Client: The target is the CarD-like/TRCF domain from Clostridia. These are the two sequences.

Target sequence: MFSINDTVLYGANGVCRITDICQKEFSGVIKDYYILTPLSNETMTIFVPVNNKLLTNRIKRILSKGEICDLITTASSKPINWIIDDNERKEHYRTILSSGNRLEILNMIRELYIHKQEQLKNGKKMHLSDEQLMKEAERLLYSEFSLVLNIRADEVPKFISSRIN

Starting binder sequence: MTLKEKIREIVKGYNAKVEEIAVELTEEEEEELLSLIKEIVKKRYSDFEIHQKFVKALFKFAAEHDMAVVIQKPKGKNIPPSLSIQ

The predicted pose of the binder on its target:
Amino acid sequence: MFSINDTVLYGANGVCRITDICQKEFSGVIKDYYILTPLSNETMTIFVPVNNKLLTNRIKRILSKGEICDLITTASSKPINWIIDDNERKEHYRTILSSGNRLEILNMIRELYIHKQEQLKNGKKMHLSDEQLMKEAERLLYSEFSLVLNIRADEVPKFISSRIN
Amino acid sequence: MTLKEKIREIVKGYNAKVEEIAVELTEEEEEELLSLIKEIVKKRYSDFEIHQKFVKALFKFAAEHDMAVVIQKPKGKNIPPSLSIQ
């Protein structure tokens, strides 16, 4: 259950504000909606039907500072499970990005980073699609961390590193 | 050919736009959406009427199927907003 002016994470759209909770009518169909606007894109408006549990389950409350620190610690101990098939990996990561599961998103960033370093050792570059997925995961997660920790988004990787070592 | 590609082919000449259909539709839902779009194109509306009806049909379809709609307003003047269904 959410209120107007709550700051939330909504799927792959990242950090959003609930600007309204209201009823809308479209050609005789009346539905209740959460109306969201991403903090990063004020020209975007998202209408989420309140009664669709699949979609409303993608709306997550913003983590606390303590929860972020716990998340970083937990992720640092998880094993890396690289999916070899390109299409399966892309689908897997898209599902993670949509879910709003921060532990899985952080672990996704770790997996992609480690893979990138392995490719560099072999004189190769990471696939462009994997690079794009990593950047999207970073944008989504680091915008929340930036907001909660009150640091710049480009400072988030250093913060994460300092807590792992 | 994907549903999105089919929609693009149908609306290509009518200055109508759907940015993304990001939800997996059942075969019945796909047929319903395509039918709505084809009916708009079959009728002899002006280009402006087709665009308006296309936008309304997408909102109606999304509402009837409990889908989210994303509206992106362009940054420049006189550029129509784009739509996504999730």

Structures and effects on binding are all computed by a prediction model, not measured, and real binding may differ.

Client: Take the starting design as the first reference. Trial 1 makes three changes in the binder: Ala68 to Ser, Gln72 to Glu and Lys73 to His. What happens?

Consultant: Together they are predicted to diminish binding, so the reference stays as it is. Ala68 and Gln72 are on the binder's first strand, and Lys73 is in the loop just after it. Ala68 only grazes a mostly nonpolar patch of the target, including Phe47, Pro49 and Leu55; Ser68 gains a hydrogen bond to the target's Tyr10. Gln72 hydrogen-bonds to the target's Asn41 and Thr43 and touches Met44, whereas Glu72 keeps only the bond to Asn41 and rests against Thr43. His73 preserves the backbone pairing with Thr43. Meanwhile, the binder's third helix loses contacts from Lys60 to Ser27 and from Ala63 to Phe26 and Val29. Those losses may outweigh the new bond, but the trial can't say which change is responsible.

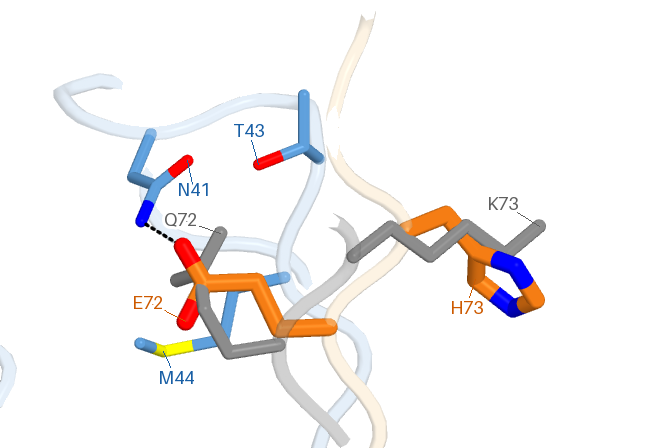
Gln72 to Glu and Lys73 to His, with the target's Asn41, Thr43 and Met44; the old side chains are gray, the new ones orange and the target's residues blue. Dashes in these pictures mark polar contacts in a single prediction; the description keeps to bonds found in a majority of the models.

Client: Trial 2 returns to the starting design and changes Lys60 to Tyr, Val69 to Tyr and Ile71 to Asn. How does that set do?

Consultant: The modelled interaction gets weaker, and none of the three is carried forward. Lys60, on the third helix, touches the target's Ser27; Tyr60 lies against Phe26 instead. On the strand, Tyr69 keeps the backbone pairing with Phe47 and adds side-chain contact with Phe47 and Tyr33. Asn71 also keeps its backbone pairing, with Thr45, but gives up the contact Ile71 makes with Phe47. A polar side chain is a poor substitute for isoleucine beside a phenylalanine, which may be part of the cost. Still, the three changes are not separated here.

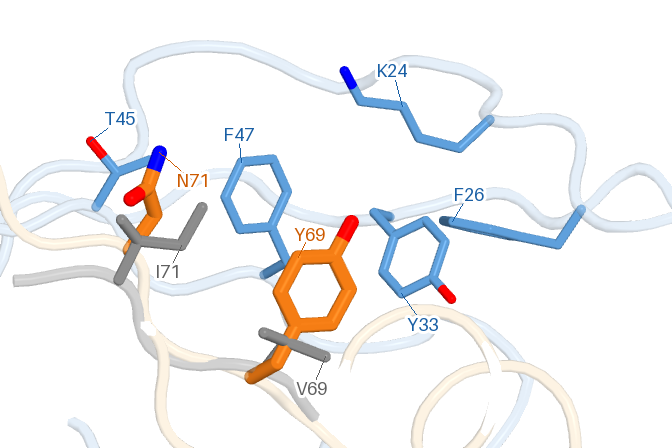
Val69 to Tyr and Ile71 to Asn, with the target's Lys24, Phe26, Tyr33, Thr45 and Phe47.

Client: Trial 3 makes a single change to the same reference, Met67 to Lys. Does a charge matter there?

Consultant: Hardly: predicted binding is about the same, and the reference keeps Met67. This residue is in the loop between the third helix and the first strand. Both methionine and lysine make only glancing contact with the target's Phe47, Pro49 and Leu55. With so little touching the target, the side chain probably has little to gain or lose. Small shifts elsewhere, such as Val69 now touching Phe47 while Ala63 leaves Phe26, bring no clear net effect.

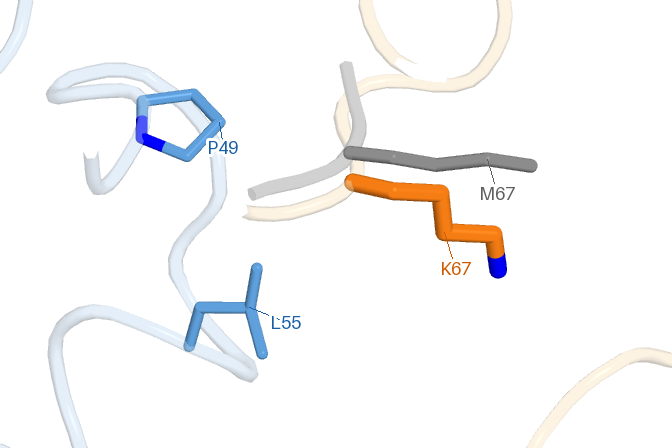
Met67 to Lys, with the target's Pro49 and Leu55.

Client: Trial 4 changes Glu64 to His, again on its own. What does the helix lose or gain?

Consultant: Very little, as the modelled interaction is essentially unchanged and Glu64 stays in the reference. Glu64 is on the third helix, where it rests against the target's Val29; His64 only skims that residue. Val29 is nonpolar and offers a charged glutamate no partner, so the contact being lost was probably worth little.

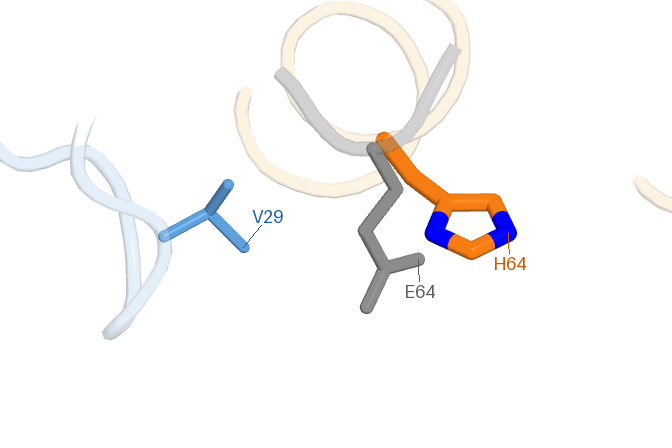
Glu64 to His, with the target's Val29.

Client: Trial 5 combines Asp66 to Tyr, Ile71 to Thr and Lys73 to Thr. How does the reference compare?

Consultant: The reference is far ahead: this combination is predicted to diminish binding severely, to the point where the model no longer places the binder reliably on the target. In the reference, Asp66 sits in the loop before the first strand, forms a salt bridge with the target's Lys31 and makes a backbone hydrogen bond to Asn52. Ile71 and Lys73 pair through their backbones with Thr45 and Thr43, and Ile71 also covers Phe47. Tyrosine has no negative charge to offer Lys31, and threonine is smaller than isoleucine, so either loss could contribute. The trial does not tell them apart.

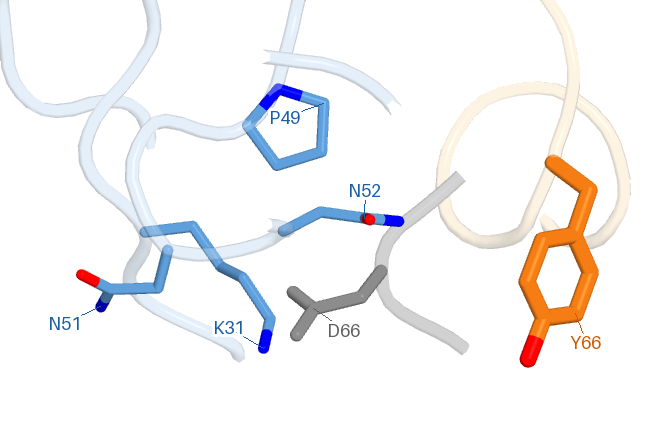
Asp66 to Tyr, laid onto the earlier design's pose, with the target's Lys31, Pro49, Asn51 and Asn52.

Client: Trial 6 brings back Lys60 to Tyr, this time with His51 to Ala. Is that a different story?

Consultant: Yes, the pair is predicted to boost binding, and both changes go into the reference. His51 is on the third helix but has no steady contact with the target, and neither does Ala51. At position 60, the lysine touches only Ser27, while the tyrosine reaches Phe26, Ser27 and Val29. A large aromatic ring suits this mostly nonpolar spot, which is a likely reason for the gain, though Tyr60 was not tried alone. Its presence in trial 2 suggests that the trouble there came from Tyr69, Asn71 or both.

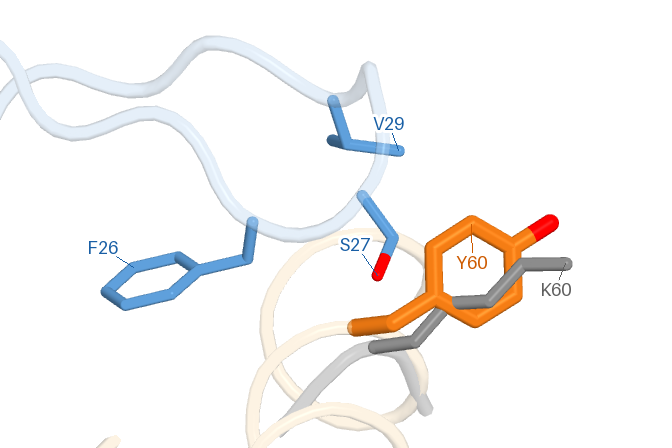
Lys60 to Tyr, with the target's Phe26, Ser27 and Val29.

Client: The reference now carries Ala51 and Tyr60. Trial 7 adds just Lys73 to Pro. What does proline do in that loop?

Consultant: It does great harm, with the modelled interaction getting far weaker, so Lys73 stays. The lysine's contribution here is its backbone, which pairs with the backbone of the target's Thr43. Pro73 still touches Thr43 but no longer pairs with it. Proline lacks the backbone hydrogen that other residues carry, which probably explains the lost pairing. Tyr60, Ala63 and Glu64 also lose their contacts with Val29, so the damage reaches the helix.

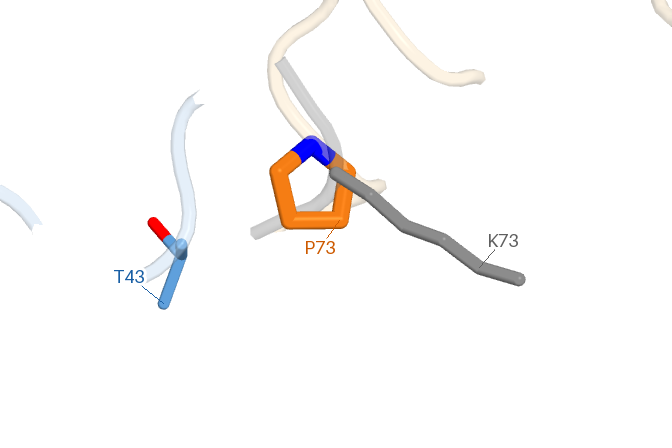
Lys73 to Pro, with the target's Thr43.

Client: Trial 8 changes Phe59 to Val and Ala68 to Lys. Can the interface absorb both?

Consultant: Not according to the model: the two together are predicted to diminish binding drastically, and the binder loses its dependable placement. Neither is kept. Phe59, on the third helix, covers the target's Phe26 and Phe47, and valine has much less surface for that job. Ala68 lies lightly against a patch that includes Phe47, Val48, Pro49 and Leu55, where a long, charged lysine is a poor match. Either change could be the main cause.

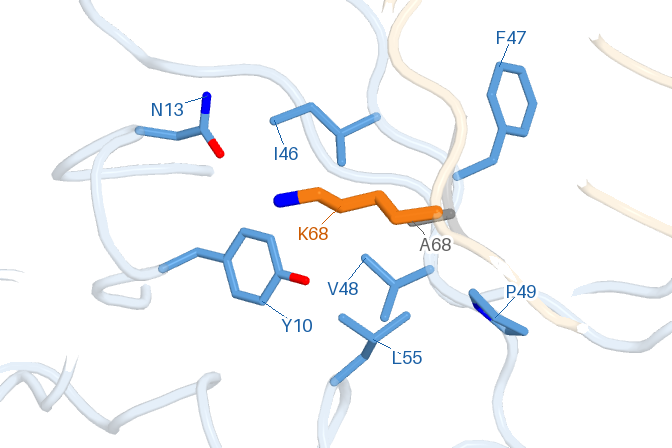
Ala68 to Lys, with the target's Tyr10, Asn13, Ile46, Phe47, Val48, Pro49 and Leu55.

Client: Trial 9 tries Ala63 to Val and Lys73 to Ile. Does more nonpolar bulk help?

Consultant: No, the modelled interaction weakens, and the reference is unchanged. Ala63 is on the third helix, against the target's Val29. Val63 swaps that contact for Tyr33 and gains a backbone hydrogen bond to Lys31. Ile73 keeps the backbone pairing with Thr43. Around them, however, Phe59 leaves Phe26 for Lys24, and Tyr60 loses Ser27 and Val29. The bulkier valine may be disturbing its neighbors on the helix, but with Ile73 present that remains a guess.

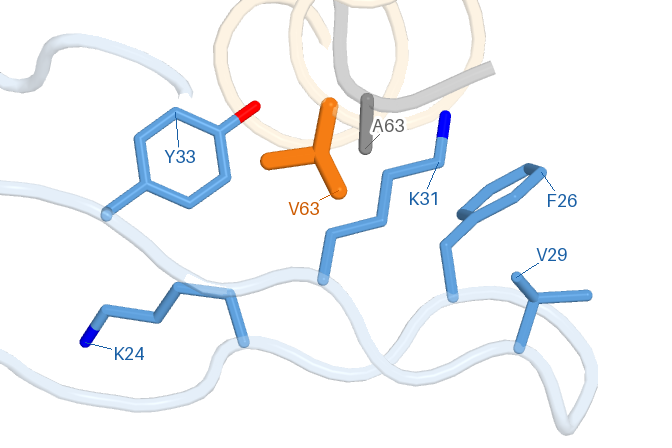
Ala63 to Val, with the target's Lys24, Phe26, Val29, Lys31 and Tyr33.

Client: Trial 10 changes three positions near the end of the strand: Val69 to Asp, Gln72 to Leu and Lys73 to Ser. What is the result?

Consultant: Predicted binding collapses, with no trustworthy placement of the binder, and all three are dropped. In the reference, Val69 pairs through its backbone with the target's Phe47, Gln72 hydrogen-bonds to Asn41 and Thr43, and Lys73 pairs with Thr43. Asp69 would put a negative charge near a phenylalanine, and Leu72 has a side chain that cannot hydrogen-bond at all. Both are plausible causes, and the trial cannot rank them.

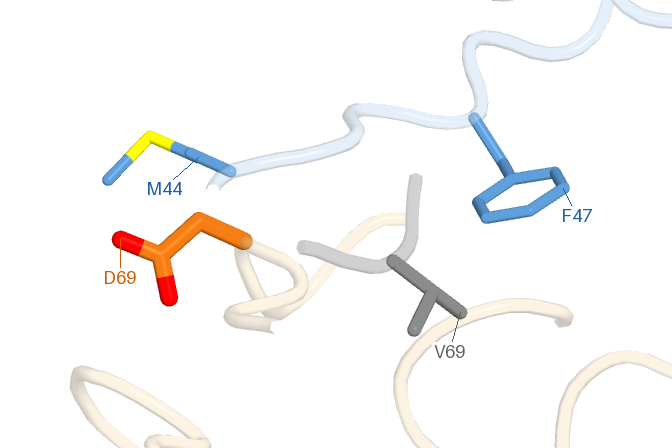
Val69 to Asp, laid onto the earlier design's pose, with the target's Met44 and Phe47.

Client: Trial 11 revisits Gln72 to Glu, now as the only change. How does it fare without company?

Consultant: Here it is predicted to boost binding, and Glu72 joins the reference. It keeps both hydrogen bonds, to the target's Asn41 and Thr43, as well as the contact with Thr43; only the contact with Met44 goes. Those contacts show why glutamate is tolerated, but not why it comes out ahead. In trial 1, the same change came with Ser68 and His73 and lost the bond to Thr43, so one of those companions may have been the problem.

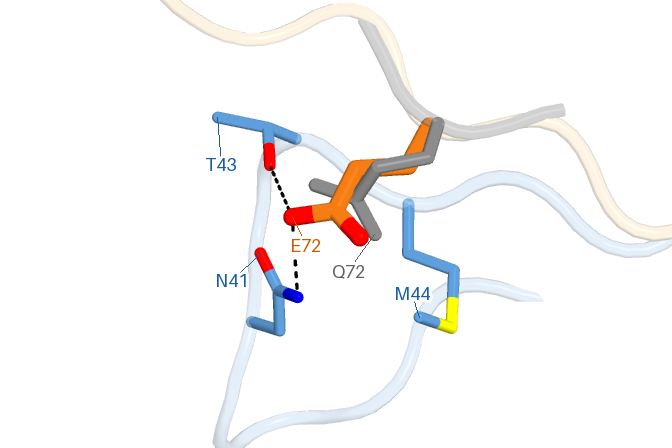
Gln72 to Glu, with the target's Asn41, Thr43 and Met44.

Client: With Ala51, Tyr60 and Glu72 in the reference, trial 12 adds Glu31 to Lys, Tyr45 to Phe and Val69 to Ile. What comes of it?

Consultant: The trio is predicted to diminish binding, so the reference stands. Position 31, on the second helix, and position 45, in a loop, have no steady contact with the target before or after. Ile69 keeps the backbone pairing with Phe47 and newly covers Phe26 and Phe47. In exchange, Phe59 loses Phe47, Tyr60 loses Ser27 and Ile71 loses its touch on Thr45. The larger Ile69 may be competing with Phe59 for the same surface.

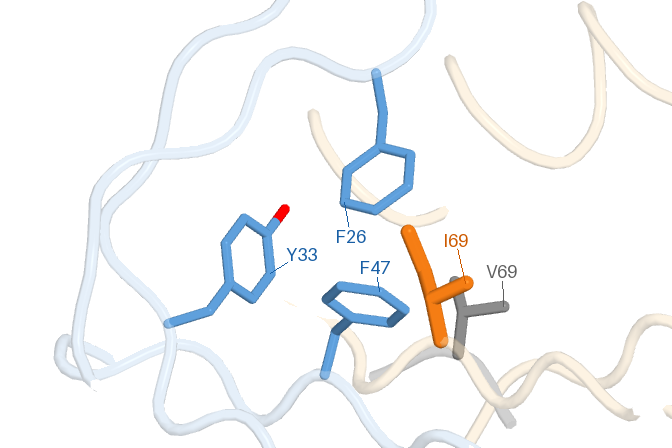
Val69 to Ile, with the target's Phe26, Tyr33 and Phe47.

Client: Trial 13 keeps only Val69 to Ile from that set. Does the picture change?

Consultant: It doesn't: the modelled interaction still gets weaker, and Val69 is retained. The contacts gained and lost match those of trial 12, including Phe59 giving up Phe47. So isoleucine at this position is enough to cause a loss in this reference, without any help from Lys31 or Phe45. Crowding beside Phe59 remains the likely reason.

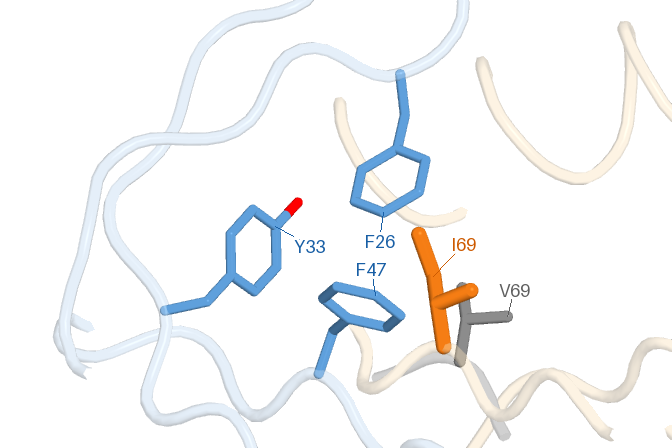
Val69 to Ile as a single change, with the target's Phe26, Tyr33 and Phe47.

Client: Trial 14 turns to the helix side, with Phe59 to Leu, Met67 to Lys and Ser84 to Glu. Is the smaller side chain at 59 acceptable?

Consultant: Not in this combination, which is predicted to weaken binding by a wide margin; nothing is carried forward. Leu59 still covers the target's Phe26 but no longer reaches Phe47. Lys67 makes only light contact, and it was neutral in trial 3. Position 84, on the second strand, has no steady contact with either residue. The lost cover on Phe47 is the most visible cost, because leucine is smaller than phenylalanine, but it may not account for so large a drop.

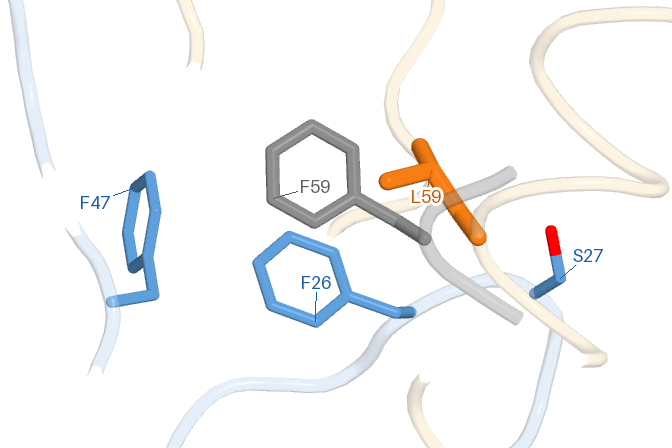
Phe59 to Leu, with the target's Phe26, Ser27 and Phe47.

Client: Trial 15 puts Phe59 to Leu and Val69 to Ile together, along with Val55 to Gln. What does the model say?

Consultant: This set is predicted to boost binding, and all three changes enter the reference. Leu59 holds on to the target's Phe26, while Ile69 covers both Phe26 and Phe47 and keeps its backbone pairing. Ile69 thus supplies the contact with Phe47 that Leu59 gives up. A smaller residue at 59 probably makes room for the larger one at 69, which would fit the losses in trials 13 and 14. Lys75 also picks up contact with the target's Glu42. Position 55, on the third helix, has no steady contact, so any share due to Gln55 is unexplained.

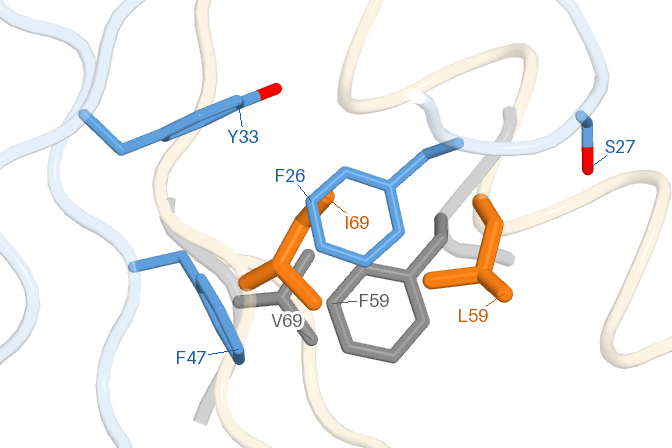
Val69 to Ile and Phe59 to Leu, with the target's Phe26, Ser27, Tyr33 and Phe47.

Client: That was the last trial. Which design finishes best?

Consultant: The one from trial 15. It differs from the start by Ala51, Gln55, Leu59, Tyr60, Ile69 and Glu72, and its predicted binding is far stronger than the starting design's.

Final binder sequence: MTLKEKIREIVKGYNAKVEEIAVELTEEEEEELLSLIKEIVKKRYSDFEIAQKFQKALLYFAAEHDMAIVIEKPKGKNIPPSLSIQ

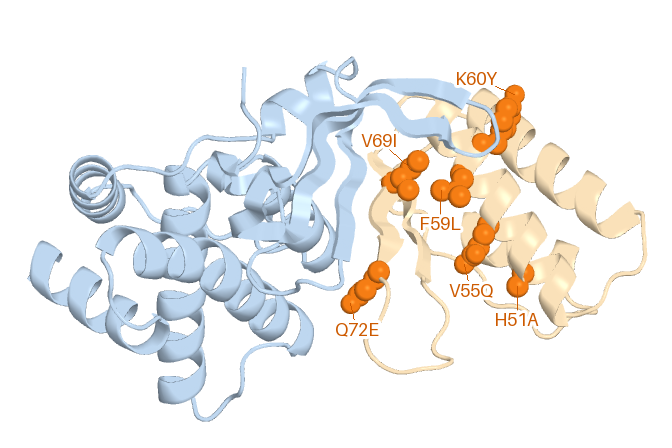
The whole final complex, with the target in pale blue, the binder in pale orange and the side chains that differ from the start as orange spheres.

Client: So what does this target want from a binder?

Consultant: The predictions favor a nonpolar helix face, a well-paired strand and a few well-placed charges. On the helix, positions 59, 60 and 63 meet the target's Phe26 and Val29. Tyrosine looks favorable at 60, though its gain came alongside Ala51. Alanine is the safer choice at 63, since valine was tried only with Ile73 and lost.

Positions 59 and 69 are best chosen together. Leucine at 59 with isoleucine at 69 is favored over phenylalanine with valine, and both mixed pairings scored worse, although only Ile69 was tested alone. Aspartate at 69 appeared only in a failed combination, but a charge facing Phe47 is a sensible thing to avoid.

Client: And the rest of the strand and its loops?

Consultant: Ile71 combines backbone pairing with cover for Phe47; asparagine and threonine there appeared only in losing sets. Val70, which sits against the target's Met44 and Ile46, was never changed. Position 72 calls for a side chain that can hydrogen-bond to Asn41 and Thr43, with glutamate predicted to beat glutamine. At 73 the backbone pairing with Thr43 matters most, and proline is the clearest thing to avoid.

Asp66 is worth keeping for its salt bridge with the target's Lys31, though its replacement was tested only in company. Lys75 forms a similar bridge with Glu42 in the final model, but was never varied. Position 68 seems best left small and nonpolar, again on evidence from combinations. Positions 64 and 67 tolerated their single changes, so they offer freedom more than predicted gain.